Client: The target is a bacterial DUF4258 domain-containing protein.

Its sequence: MADDILQRVRAAADKRLLFLPHTIRQMSRPDRMVATTEVEVVITTGEVIEDYPEDARGHSCLILGFGQDDRAIHVVCAPKDEYLAIITAYLPNPDQWTSDFRRRR

The starting minibinder: NPNGFPPSPREQIEAEKLAVFLEEIAMGDEEAERLVGELMDRIEGNPELLERAKEYAKEHPIETVEDAKAMLREMLQ

Co-folded model of the target and the binder:
């Protein structure tokens, strides 16, 4: 399940990353400022840490990776036939995640 | 930690997925994209509205921009 989704994520990302208006708004929050180039790195080098197969509107997942200055970044995304939809991206809060940012506290 | 927006509650991730789902269907339609923004603003801090939106989508297939607009107008009443 999680390995299948990562293959689909990367195949979709090779076609195109899609950032819809809501996603751009969230990434641009002053306390996030996550660049689209950081998301690209997370997708290509990161790992799936949560799998959301039960979404009736599409399979999605949470990927952990590292961006500028080795900061941890979580990306939620959904692979589609012609693009990878980037749902949101944020800096994981250590009050809510273990120190490696892989598990919820 | 100063980041006040991590999706700790599963509900926040579900709201983000709903927004993007509606925007994908409504892509290129300025009114629908604006209505998605308004819905997301109202859902923030209002989990009952999110649950109503999810229930609506379960009961009504959302496949066209007209479907998305109908849902958005219903939720924003």

Consultant: All the structures and binding outcomes we discuss are computed, and none is measured.

Client: In the binder's first helix, Ile13 rests against target Tyr52. What does Ile13→Phe do?

Consultant: Predicted binding is weaker. The ring touches target Tyr52 and Val76, but the binder shifts, suggesting that the extra bulk fits poorly. Ile13 stays.

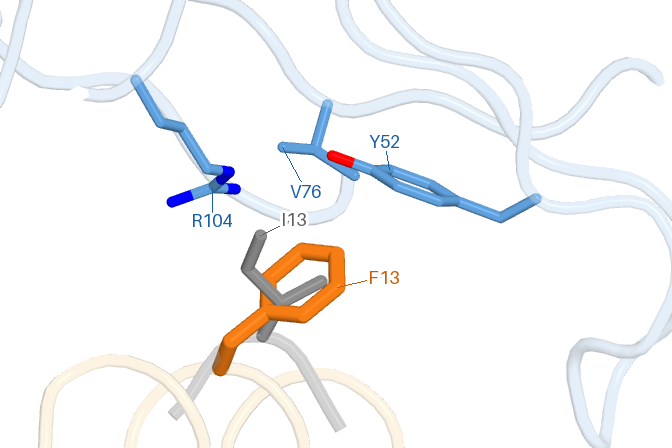
Ile13→Phe beside target Tyr52, Val76 and Arg104, with the old side chain gray, the new one orange and target residues blue. Each close-up shows one of several predicted models, with close polar atoms joined by dashes; only those that persist from model to model count as bonds in the text.

Client: Glu33, in the binder's second helix, only grazes target Pro21. What about Glu33→Tyr?

Consultant: Predicted affinity rises sharply, and this variant becomes the current lead. Tyr33 lies against Pro21, probably because an aromatic face suits the nonpolar proline ring better than a carboxylate does.

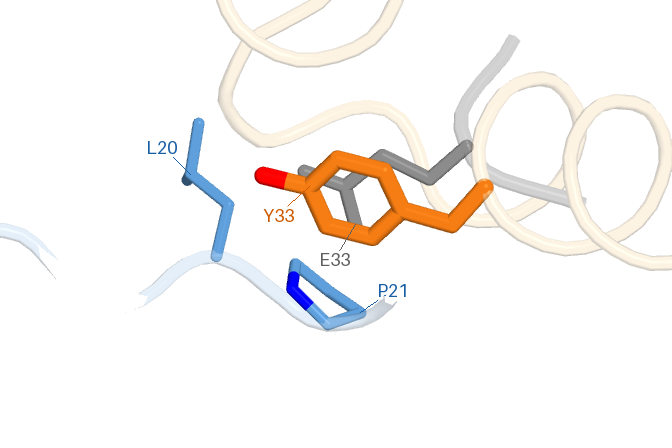
Glu33→Tyr beside target Leu20 and Pro21.

Client: With Tyr33 carried forward, binder Ile13 touches target Tyr52 and Val76. How does Ile13→Tyr fare?

Consultant: It underperforms in silico. Tyrosine keeps both contacts and hydrogen-bonds to target Ser60, but binder Glu16 loses its packing against target His22 and its bond to Thr88. An aromatic ring here seems to disturb the neighboring fit.

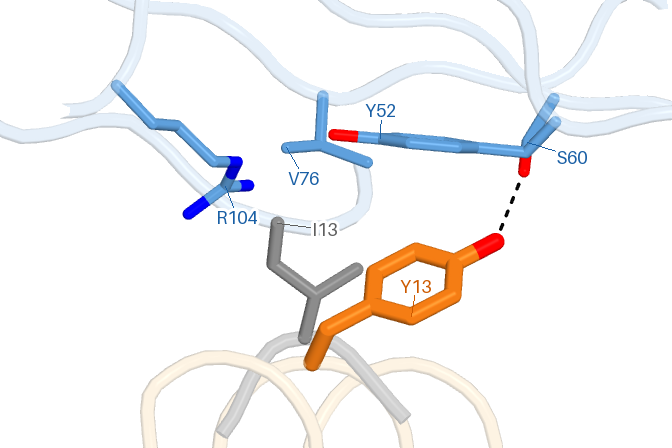
Ile13→Tyr among target Tyr52, Ser60 and Val76.

Client: Binder Glu24, in the first helix, touches target Leu20, forms a salt bridge with Lys80 and hydrogen-bonds to Tyr83. What happens with Glu24→Trp?

Consultant: It is predicted to impair binding severely. No reliable bound arrangement emerges, so new contacts are unknown. Tryptophan cannot form the salt bridge and may also crowd the site.

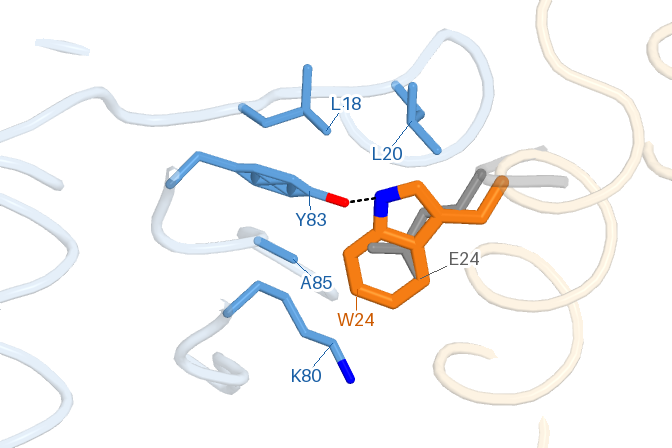
Glu24→Trp with target Leu20, Lys80 and Tyr83.

Client: Next door, binder Glu23 lies against target Leu20, Pro21 and His22, and hydrogen-bonds to the His22 backbone. What about Glu23→Leu?

Consultant: Predicted affinity falls steeply, and the binder's placement becomes uncertain. Leucine offers nonpolar surface but cannot accept that hydrogen bond, which may be an anchor.

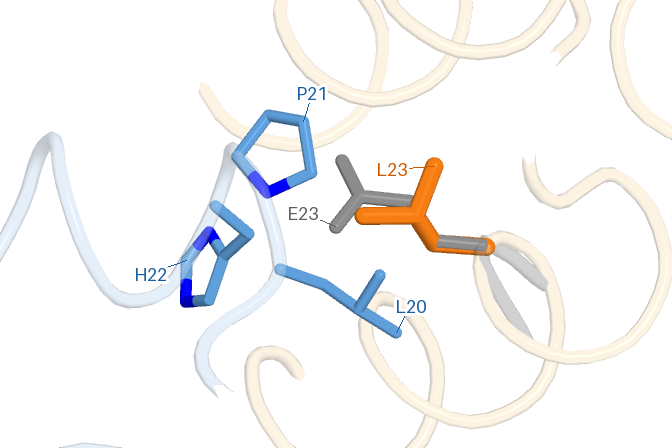
Glu23→Leu laid onto the earlier design's pose, beside target Leu20, Pro21 and His22.

Client: And Glu23→Arg, at that same stretch of target backbone?

Consultant: Predicted binding is far weaker, with no dependable pose. Arginine is polar, but its side chain donates hydrogen bonds where the backbone probably needs an acceptor.

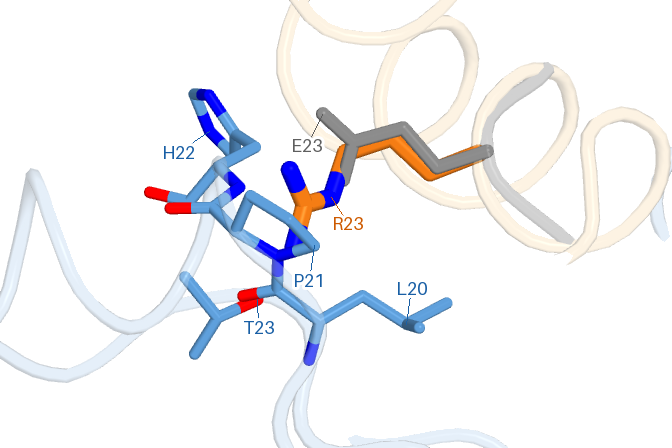
Glu23→Arg laid onto the earlier design's pose, beside target Leu20, Pro21, His22 and Thr23.

Client: Asn3, in the binder's opening loop, has no lasting target contact. What does Asn3→Glu do?

Consultant: Predicted binding is about the same. Glutamate finds no steady partner either, which likely explains it. The current lead keeps Asn3.

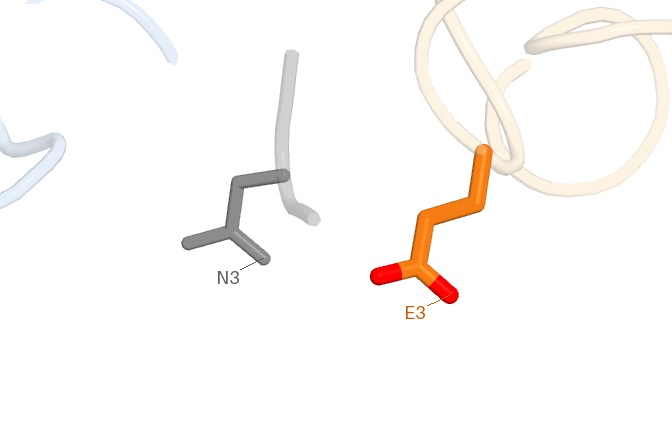
Asn3→Glu with the old binder laid onto the new pose and no target residue near enough to draw.

Client: Glu16, in the binder's first helix, hydrogen-bonds to target His22 and Thr88 and touches both, along with Gln26. How does Glu16→Thr fare?

Consultant: It is expected to hurt badly. Threonine touches target His22 and Ile87 but makes neither hydrogen bond. That loss may contribute, as may the fit of a branched side chain here.

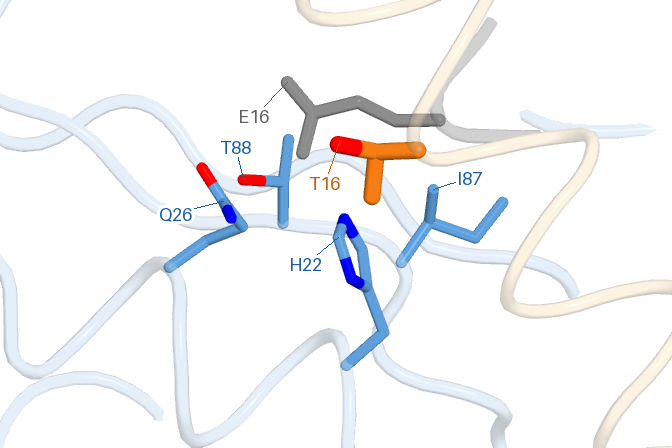
Glu16→Thr among target His22, Gln26, Ile87 and Thr88.

Client: Binder Glu14, on the same helix, holds no steady contact in the current lead. What about Glu14→Lys?

Consultant: Predicted affinity hardly moves, so Glu14 stays. Lysine also lacks a steady partner, though binder Arg10 now touches target Arg104. Charge at position 14 seems to matter little.

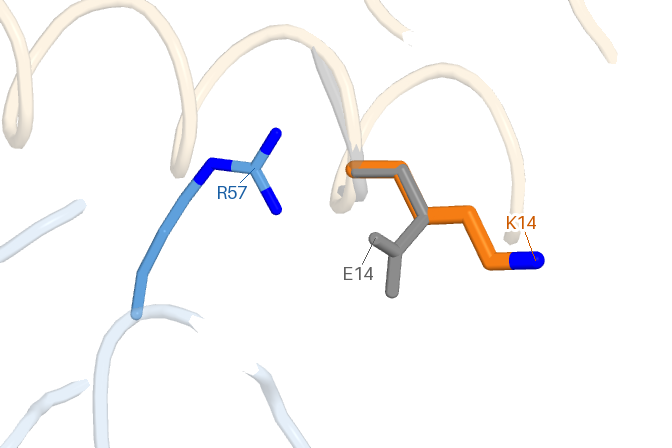
Glu14→Lys near target Arg57.

Client: Back at the binder residue bonded to target His22 and Thr88, what does Glu16→Pro do?

Consultant: It ties with the current lead in silico and is not adopted. Proline lacks both bonds but rests against target Ile87 and Thr88. Elsewhere, binder Pro7 gains a backbone hydrogen bond to target Gln96, while binder Gln12 and Lys17 meet target Tyr90 and Tyr52, respectively. These gains may offset the loss.

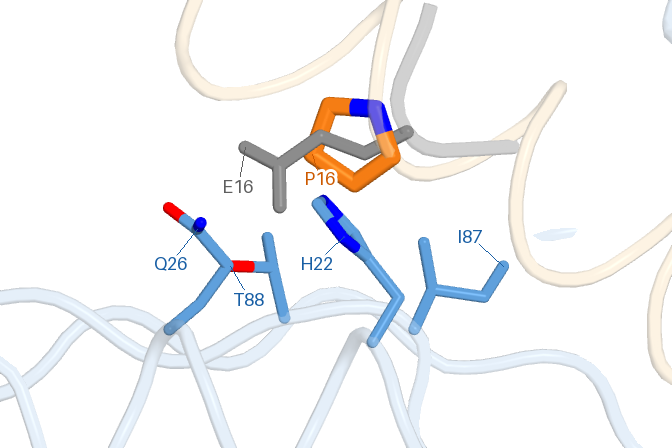
Glu16→Pro among target His22, Gln26, Ile87 and Thr88.

Client: Binder Glu24 pairs with target Lys80. What about Glu24→Arg?

Consultant: It underperforms heavily in silico, and the binder cannot be placed with confidence. The likely problem is a positive charge beside Lys80, turning attraction into repulsion.

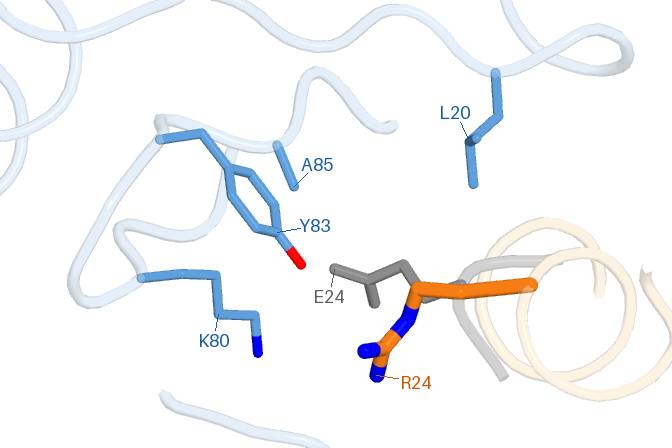
Glu24→Arg with target Leu20, Lys80 and Tyr83.

Client: Lys17, in the binder's first helix, touches target Ile87 and forms a salt bridge with Asp55. How does Lys17→Thr compare?

Consultant: Predicted affinity falls. Threonine keeps Ile87 but loses Asp55, and binder Glu16 loses its bond to target His22. The longer, charged side chain may help seat this part of the helix.

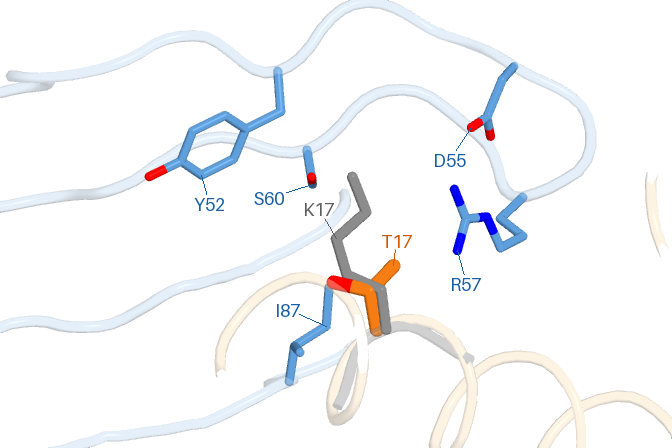
Lys17→Thr near target Tyr52, Asp55 and Ile87.

Client: What about Glu24→Ile, where the binder meets target Leu20, Lys80 and Tyr83?

Consultant: That change is expected to hurt. Only the Leu20 contact survives, and binder Glu16 loses its bond to target Thr88. Nonpolar packing apparently cannot replace the polar links.

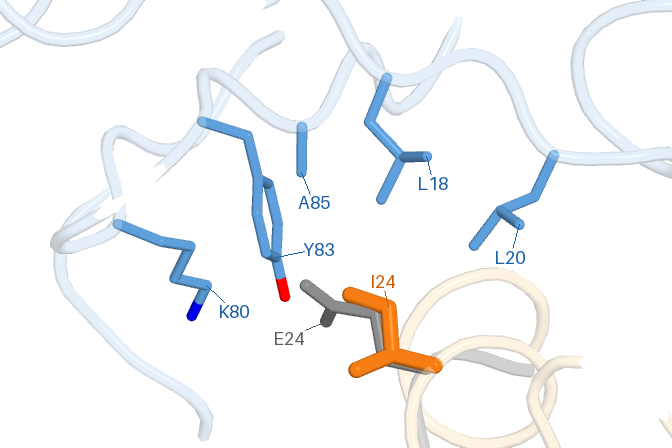
Glu24→Ile with target Leu20, Lys80 and Tyr83.

Client: And Glu24→Asp, facing those same partners?

Consultant: Predicted binding is weaker. Aspartate keeps target Leu20 and the bond to Tyr83, but loses the Lys80 salt bridge. One carbon shorter, it probably lacks the reach.

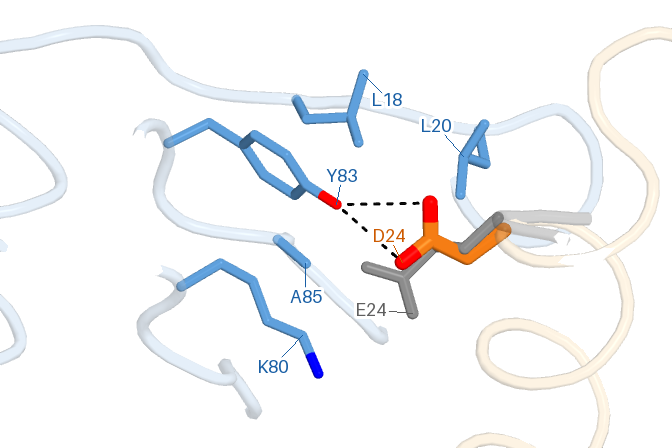
Glu24→Asp with target Leu20, Lys80 and Tyr83.

Client: Binder Glu16 sits against target His22, Gln26 and Thr88. What does Glu16→Arg do?

Consultant: It is predicted to impair binding greatly. Arginine bonds to target Gln26 and touches Ile87 and Thr88, but loses both original hydrogen bonds. Its charge also lands near target Arg29 and Arg32, which likely repel it.

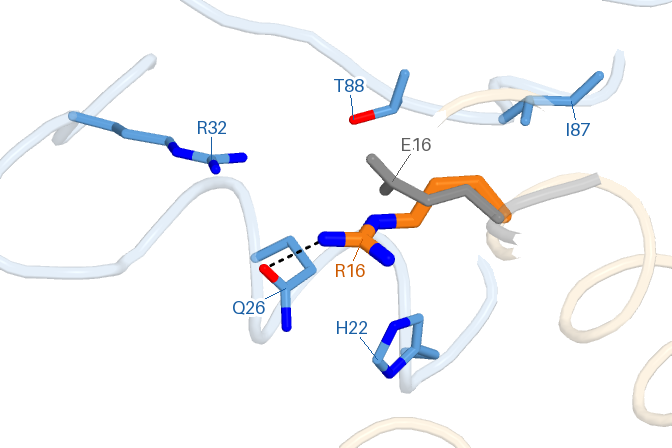
Glu16→Arg among target His22, Gln26, Arg32 and Thr88.

Client: Gly37, in the binder's second helix, just brushes target Arg25. What about Gly37→Leu?

Consultant: Predicted affinity is essentially unchanged, so Gly37 stays. Leucine leans on Arg25, and binder Pro9 and Arg10 meet target Gln96 and Arg104, respectively. The contacts don't explain why this brings no gain.

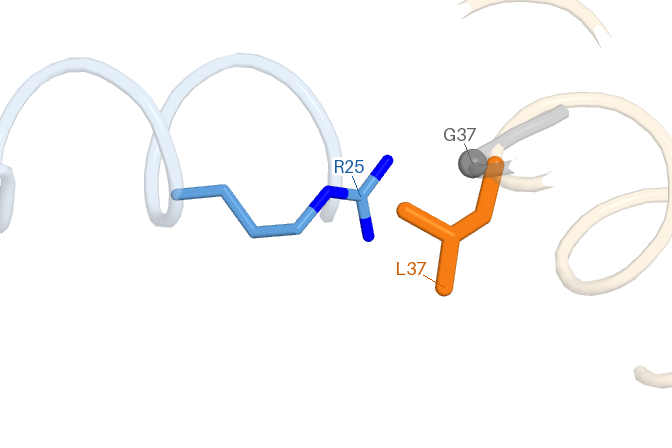
Gly37→Leu beside target Arg25.

Client: Pro9, at the start of the binder's first helix, lightly touches target Gln96 and Arg104. How does Pro9→Tyr fare?

Consultant: It underperforms in silico, even though tyrosine meets target Tyr90, Gln96 and Trp97 and bonds to the Asn93 backbone. Binder Glu16 loses its packing against target His22, so contacts at the edge may come at the center's expense.

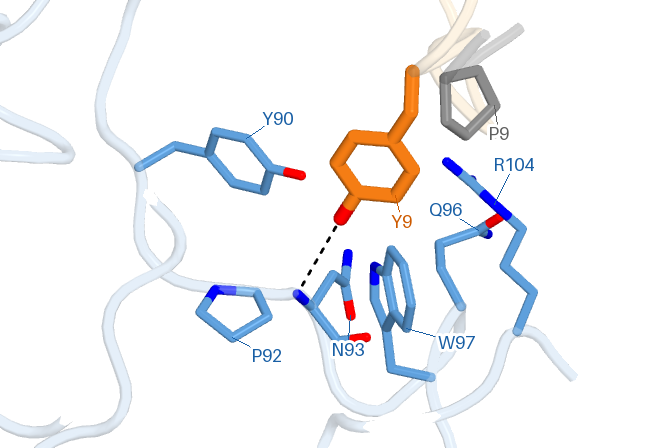
Pro9→Tyr among target Tyr90, Asn93, Gln96 and Trp97.

Client: Binder Glu23 lies against target Leu20 and Pro21 and bonds to the His22 backbone. What does Glu23→Tyr do?

Consultant: Predicted binding is much weaker, with no trustworthy pose. The bulky ring probably cannot reproduce the carboxylate's hold on the backbone.

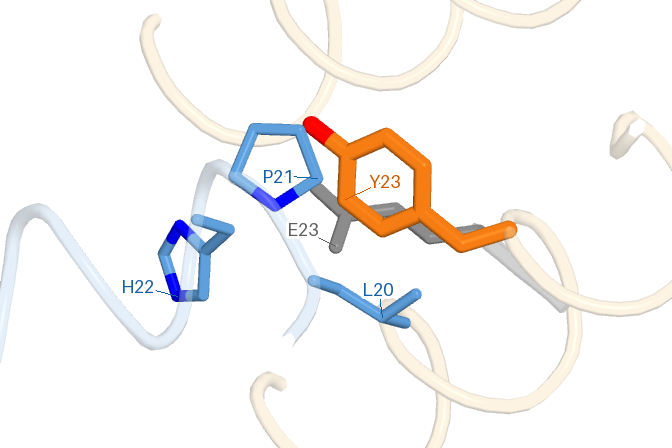
Glu23→Tyr beside target Leu20, Pro21 and His22.

Client: What about Glu16→Asp, where the binder bonds to target His22 and Thr88 and touches Gln26?

Consultant: It is predicted to improve binding and becomes the current lead, carrying Asp16 forward alongside Tyr33. Aspartate keeps both hydrogen bonds and gives up target Gln26, while binder Arg10 gains contact with target Arg104. The shorter side chain may hold the same bonds with less flexibility to lose.

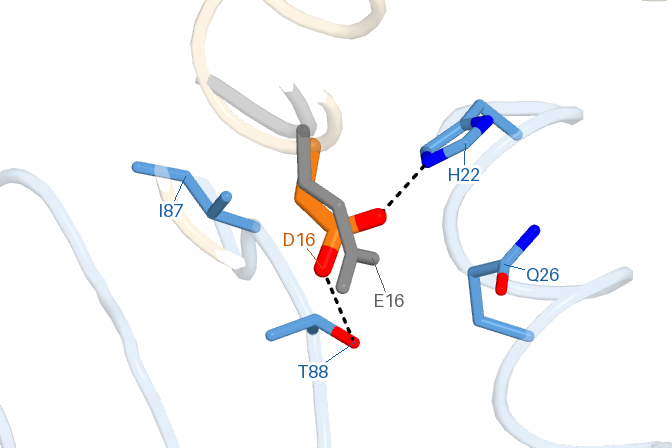
Glu16→Asp among target His22, Gln26, Ile87 and Thr88.

Client: Which design is best overall?

Consultant: Glu16→Asp/Glu33→Tyr, which far outperforms the start in silico.

Its sequence: NPNGFPPSPREQIEADKLAVFLEEIAMGDEEAYRLVGELMDRIEGNPELLERAKEYAKEHPIETVEDAKAMLREMLQ

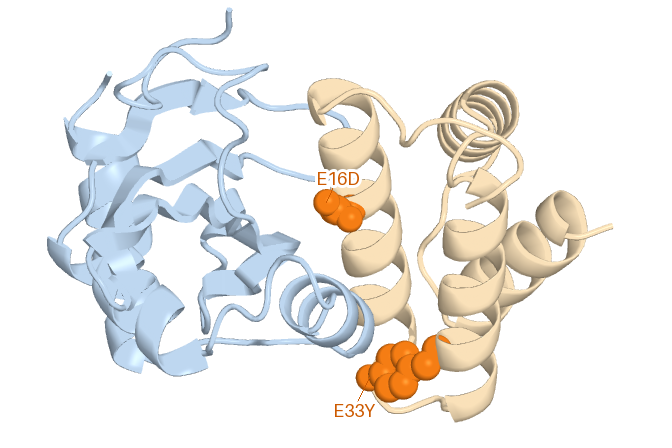
The final complex, with the target pale blue, the binder pale orange and the Glu16→Asp/Glu33→Tyr side chains as orange spheres.

Client: What does this target want from a binder?

Consultant: The predictions favor three well-placed acids on the binder: Asp16 for target His22 and Thr88, Glu23 for the His22 backbone, and Glu24 for target Lys80 and Tyr83. They also favor binder Tyr33 against target Pro21, Ile13 against target Tyr52 and Val76, and the long Lys17 over target Ile87.

They disfavor aromatic rings at binder positions 9 and 13, threonine at 16 or 17, arginine at 16, and every replacement tried at 23 and 24. The changes at 3, 14 and 37 make little predicted difference, and extra contacts alone are no sign of stronger predicted binding.